User: What surface of this bacterial ABM domain-containing protein does the nanobody cover?

Target: MNIIVAGYLSIKAGKRDEFINASLEAVSQARKHPDCEDFSVSADPIDQNRVNIFEKWKSRASLDVFRAEGPDNGSFALIDAFHVAEYEIGTFCHKES

Starting nanobody: EVQLLESGGGLVQPGGSLRLSCAASGFTFSSSTMSWVRQAPGKGPEWVSGIGGGDGSTYYAASVKGRFTISRDNSKNTLYLQMNSLRAEDTAVYYCARWTSGNPSGSLGPRGQGTLVTVSS

Folding the sequences together gives this model.
Amino acid sequence: MNIIVAGYLSIKAGKRDEFINASLEAVSQARKHPDCEDFSVSADPIDQNRVNIFEKWKSRASLDVFRAEGPDNGSFALIDAFHVAEYEIGTFCHKES
Amino acid sequence: EVQLLESGGGLVQPGGSLRLSCAASGFTFSSSTMSWVRQAPGKGPEWVSGIGGGDGSTYYAASVKGRFTISRDNSKNTLYLQMNSLRAEDTAVYYCARWTSGNPSGSLGPRGQGTLVTVSS
Repeated sequence: MNIIVAGYLSIKAGKRDEFINASLEAVSQARKHPDCEDFSVSADPIDQNRVNIFEKWKSRASLDVFRAEGPDNGSFALIDAFHVAEYEIGTFCHKES
Repeated sequence: EVQLLESGGGLVQPGGSLRLSCAASGFTFSSSTMSWVRQAPGKGPEWVSGIGGGDGSTYYAASVKGRFTISRDNSKNTLYLQMNSLRAEDTAVYYCARWTSGNPSGSLGPRGQGTLVTVSS
């Protein structure tokens, strides 16, 4: 069952660039994983304290292993609030190009 | 192997209180950032609260701030969630989770079966 993780984070004022820079290794490692179809941590163009999250994984098992392996790099402390959800998607998944 | 076991759920009336526990093993609990995530019937998982491994800072979703208190006891490898002033919308299965840099969304990593909280009159 494909999993989508989507939403946004509210980041402490003045800390957004630091948060995004801290996430670069995780983004790079996720994109190398064969079961990760997309992984992005992106600055919002309107709200200076908002970071948009999108992930797509082929399986819950692969997502869970990836999430468990990373170190705690301290970036959790930069987050004010989480507004992210997980979605299981059905048997139809239309490709967009 | 990371293992997380949630307990303490049950049936409670609106306005009531419950305290959830999460027994952790298979990793260095005292240095790990931990969180609670819940899943209500027919909805996706929703992050509830988190506690940092280093400075012990606590964080809450707006929907629970002021009513829920996250805490930890590193000597027992146990994470807690004190839930006060419970409402029907707090009805969900509650899971604890370990946060890492591979999980910038704050959503679940490996998790147990969760513990059911039902708020109903």

Model: It covers the target's helical residues Arg67 and Phe76, the loop between them, and a strand bearing Phe82, Val84 and Glu86, mostly through CDR3. Numbering is sequential along each chain, not an antibody scheme. All structures and outcomes here are computed predictions, untested by experiment.

User: What does the binder mutation T33Y do?

Model: It ranks worse than the parent, the best design so far. Thr33 in CDR1 hydrogen-bonds to target Asp72 and touches Phe76. Tyrosine yields no reliable pose, perhaps because its ring is too large here.

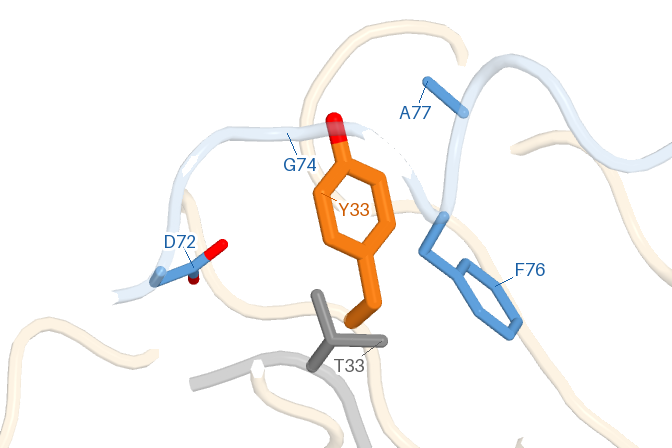
T33Y is shown near target Asp72 and Phe76, with the old side chain gray, the new one orange and target residues blue. Each close-up shows one of several predicted models, with close polar atoms joined by dashes; some don't hold up in repeat predictions, and the text doesn't count them.

User: And W99K, in CDR3?

Model: Predicted affinity decreases. Trp99 rests against target Asp72 and Phe76, while the lysine variant cannot be placed confidently. A possible charge pair apparently cannot replace the broad ring.

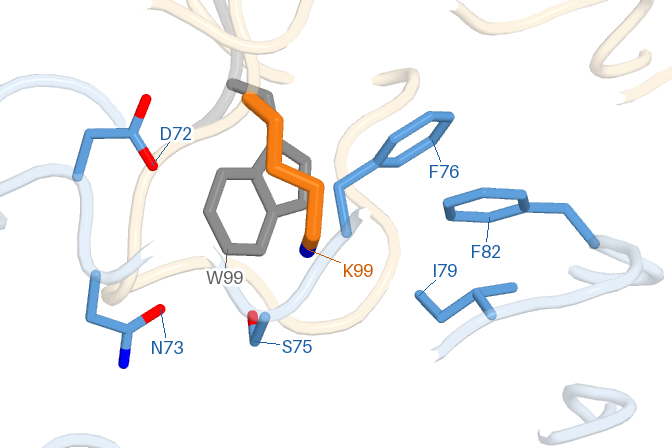
W99K is shown near target Asp72 and Phe76.

User: How does S105M fare?

Model: It is expected to hurt. Ser105 in CDR3 touches target Val84. Methionine might seem suited to that nonpolar neighbor, but the pose becomes uncertain, possibly because of its length.

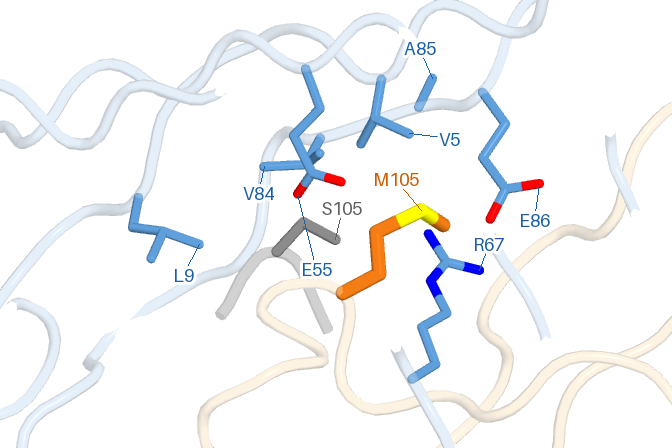
S105M appears with target Val84 and Ala85.

User: What about S107N?

Model: The ranking is essentially unchanged, so the parent stays. Neither residue at this CDR3 position holds a steady target contact, although binder Thr100 loses touch with target Gly70.

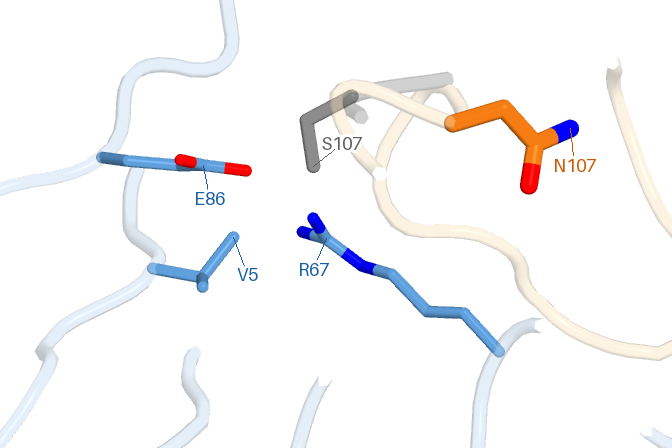
S107N appears with target Arg67 and Glu86.

User: And P104V?

Model: Predicted affinity holds level, and proline stays. Both side chains meet target Phe39, suggesting that either small nonpolar group serves. Binder Trp99 also trades target Asp72 for Ile79 and Phe82.

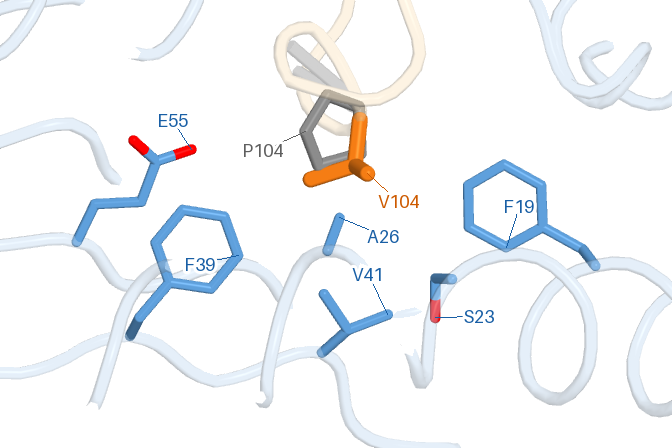
P104V is drawn beside target Phe39.

User: What happens with L108R?

Model: It is predicted to diminish binding. The backbone of Leu108 in CDR3 hydrogen-bonds to target Arg67. The variant has no dependable pose, and repulsion between the arginines is one possible reason.

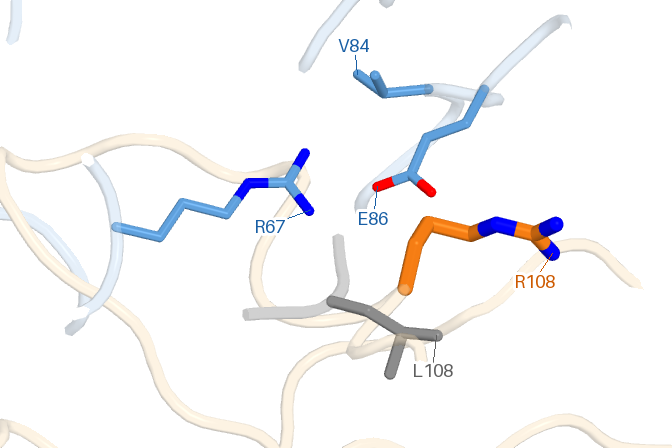
L108R is shown with target Arg67, Val84 and Glu86.

User: How about S107H?

Model: It ranks about the same and is not kept. Unlike serine, histidine reaches target Phe82 and Val84. Binder Leu108 also gains target Val84, while binder Trp99 loses target Asp72. Extra contacts need not improve a design.

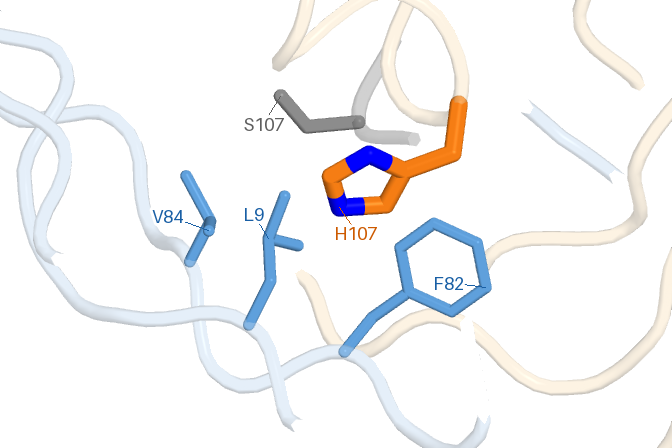
S107H appears near target Phe82 and Val84, with the old binder laid onto the new pose.

User: What does G102P do?

Model: Predicted affinity falls. Gly102 in CDR3 only grazes target Ala26, Phe39, Phe66, Arg67 and Gly70. Proline leaves the pose unresolved, perhaps because it restricts the backbone unsuitably.

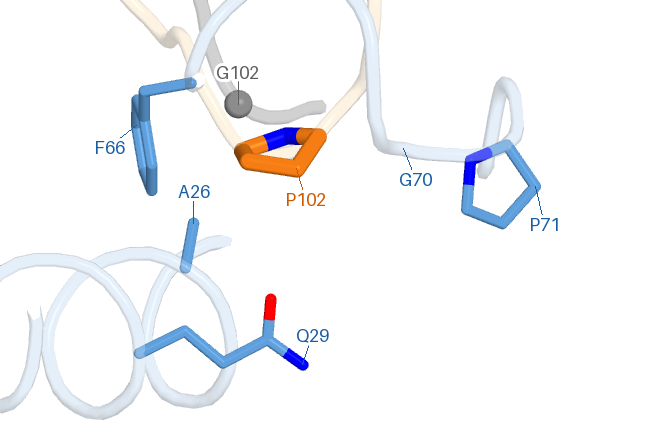
G102P is drawn with target Ala26, Phe66 and Gly70.

User: And S107R?

Model: This round ranks worse. Serine has no stable contact to lose, yet arginine gives no trustworthy pose. Since asparagine and histidine are tolerated, its length or positive charge may be responsible.

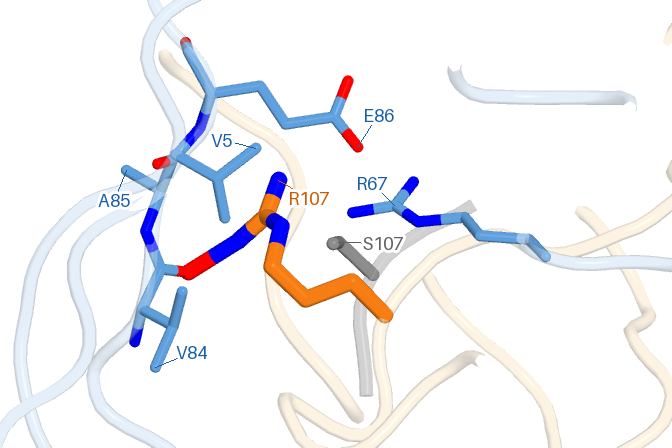
S107R is shown near target Arg67 and Val84.

User: What about T100I?

Model: It is expected to hurt. Thr100 in CDR3 hydrogen-bonds to the backbone of target Arg67 and touches Gly70. Isoleucine lacks the hydroxyl, which may explain why no convincing pose emerges.

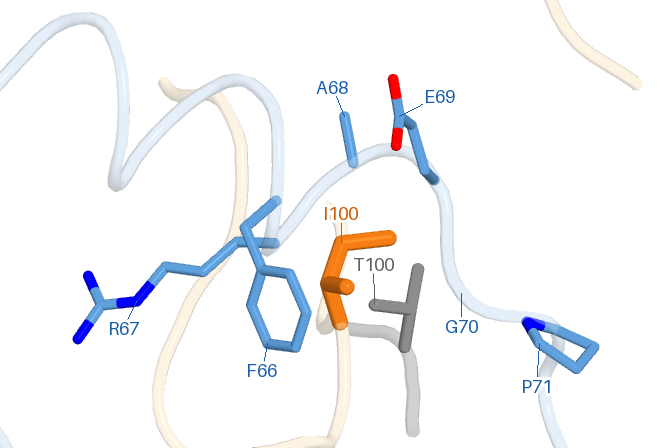
T100I appears near target Arg67 and Gly70, with the variant laid onto the parent's pose.

User: And T100E?

Model: Predicted affinity drops, and the placement is uncertain. Glutamate is polar but cannot donate a hydrogen bond to a backbone carbonyl. Both replacements suggest a need for threonine's small hydroxyl-bearing side chain.

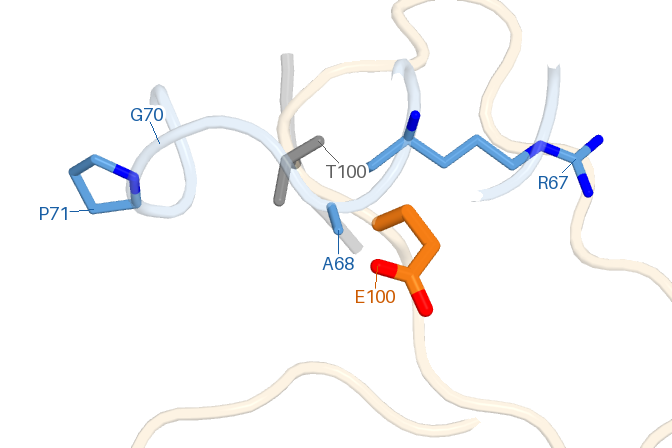
T100E appears with target Arg67 and Gly70.

User: How does G106P fare?

Model: It is predicted to boost binding and becomes the parent. Gly106 in CDR3 scarcely reaches target Phe82, whereas proline lies against both Phe76 and Phe82. Its ring probably supplies nonpolar surface and steadies the loop. Nearby, binder Pro104 moves from target Phe39 to Val84, binder Ser105 moves from target Val84 to Phe82, and binder Leu108 gains target Val84.

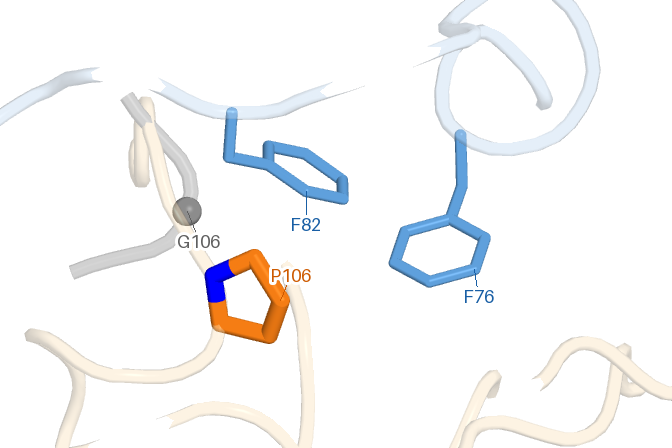
G106P is drawn beside target Phe76 and Phe82.

User: What does W99Y do on that parent?

Model: It ranks worse. Tyrosine keeps tryptophan's contact with target Phe76 and adds a hydrogen bond to Ser75, so the contacts do not explain the decline. As with lysine, losing the larger ring may matter.

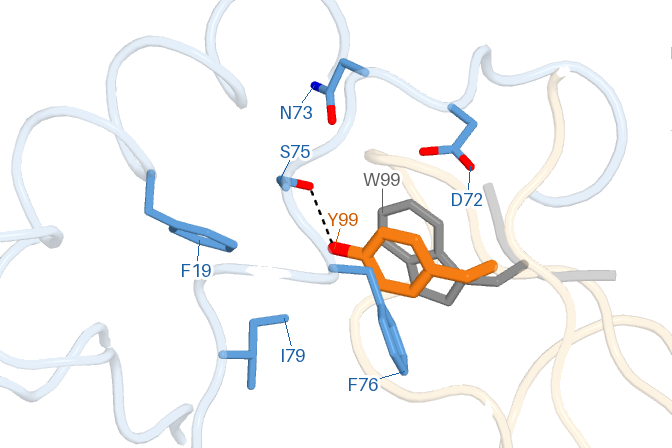
W99Y is shown with target Ser75 and Phe76.

User: And S105D?

Model: Predicted affinity increases, and the mutation is carried forward. Aspartate retains serine's contact with target Phe82, adds one with Val84 and hydrogen-bonds to that valine's backbone. A short acceptor seems to suit this strand, unlike methionine, though that comparison involves different parents.

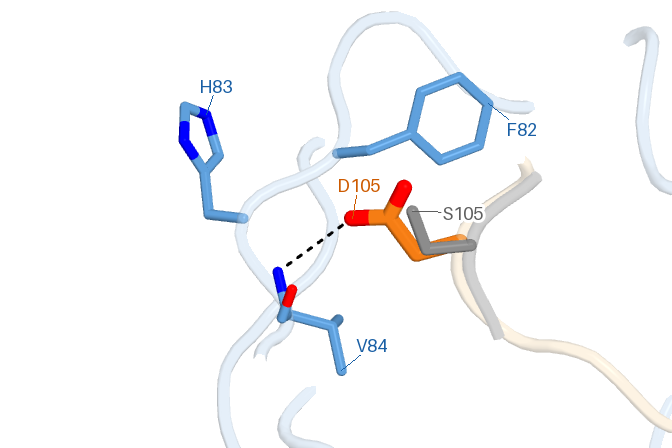
S105D appears with target Phe82, His83 and Val84.

User: What about L108F?

Model: It is predicted to diminish binding. Leu108 now lies along target Val84, Ala85 and Glu86. Phenylalanine loses Val84, suggesting that a flat ring fits less well than a branched chain.

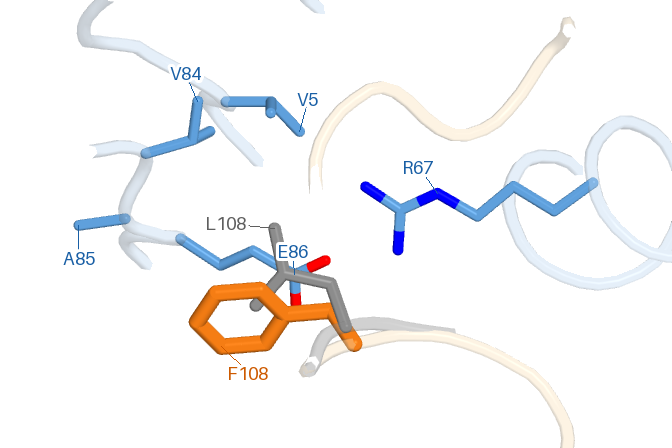
L108F is drawn with target Val84, Ala85 and Glu86.

User: And L108H?

Model: That is expected to hurt. Of leucine's contacts, histidine keeps only target Glu86. Binder Trp47 and Asp105 both lose target Phe82, and the aspartate's hydrogen bond to target Val84 disappears. New hydrogen bonds from binder Arg98 and Ser101 to target Gly70 and Asn73, respectively, apparently do not compensate.

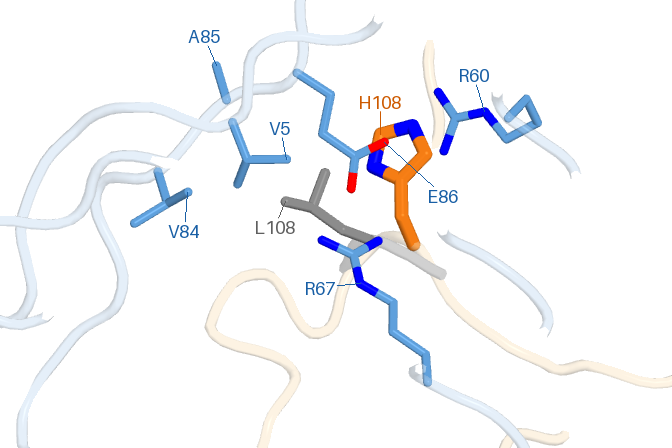
L108H is shown near target Val84 and Glu86.

User: What happens with G102Y?

Model: It is expected to help, and it is kept. Where glycine only brushes the surface, tyrosine hydrogen-bonds to target Glu25 and nestles among Ala26, Gln29, Phe66, Arg67, Glu69, Gly70 and Pro71. It probably fills vacant space without proline's backbone constraint, outweighing the lost contact between binder Leu108 and target Ala85.

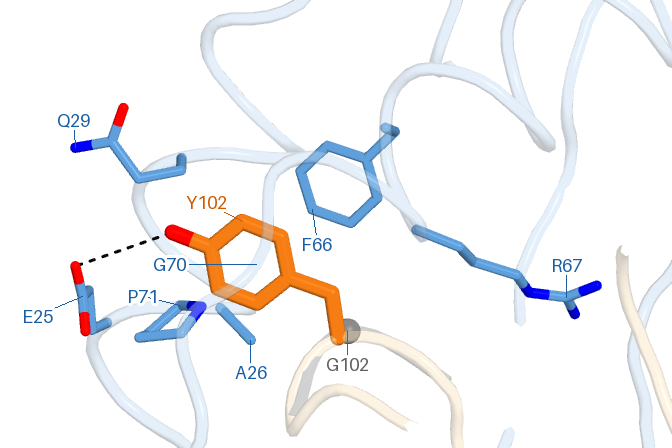
G102Y appears with target Glu25, Gln29, Phe66 and Pro71.

User: Which design is best overall?

Model: G102Y/S105D/G106P ranks far better than the start and has a confidently predicted interface.

Its sequence is: EVQLLESGGGLVQPGGSLRLSCAASGFTFSSSTMSWVRQAPGKGPEWVSGIGGGDGSTYYAASVKGRFTISRDNSKNTLYLQMNSLRAEDTAVYYCARWTSYNPDPSLGPRGQGTLVTVSS

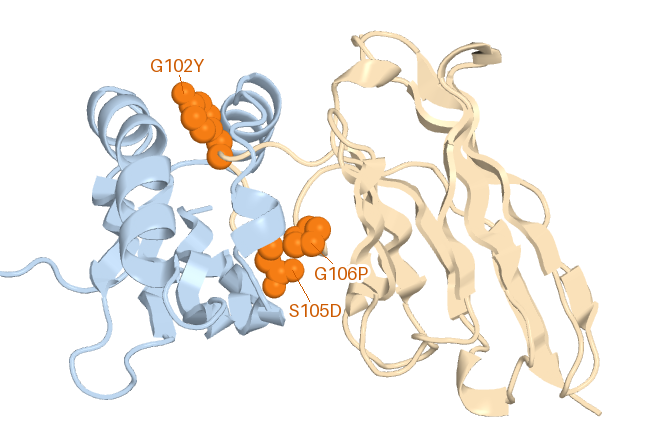
The whole final complex shows the target in pale blue, the binder in pale orange and the mutated side chains as orange spheres.

User: What does this target want from a binder?

Model: The predictions favor nonpolar cover for target Phe76 and Phe82. Binder Trp47 and Pro106 touch both, while binder Thr33, Tyr59 and Trp99 meet the former. Along the target strand around Val84, they favor a short hydrogen-bond acceptor at binder position 105 and leucine at 108. At binder position 102, they favor an aromatic ring with a polar tip that reaches target Glu25.

Small hydroxyl-bearing binder residues supply further hydrogen bonds: Thr33 to target Asp72, and binder Thr100 and Ser101 to the target backbone at Arg67 and Pro71.

On the binder, the predictions argue against tyrosine at 33, lysine or tyrosine at 99, losing the hydroxyl at 100, proline at 102, methionine at 105, arginine at 107 or 108, and aromatic rings at 108.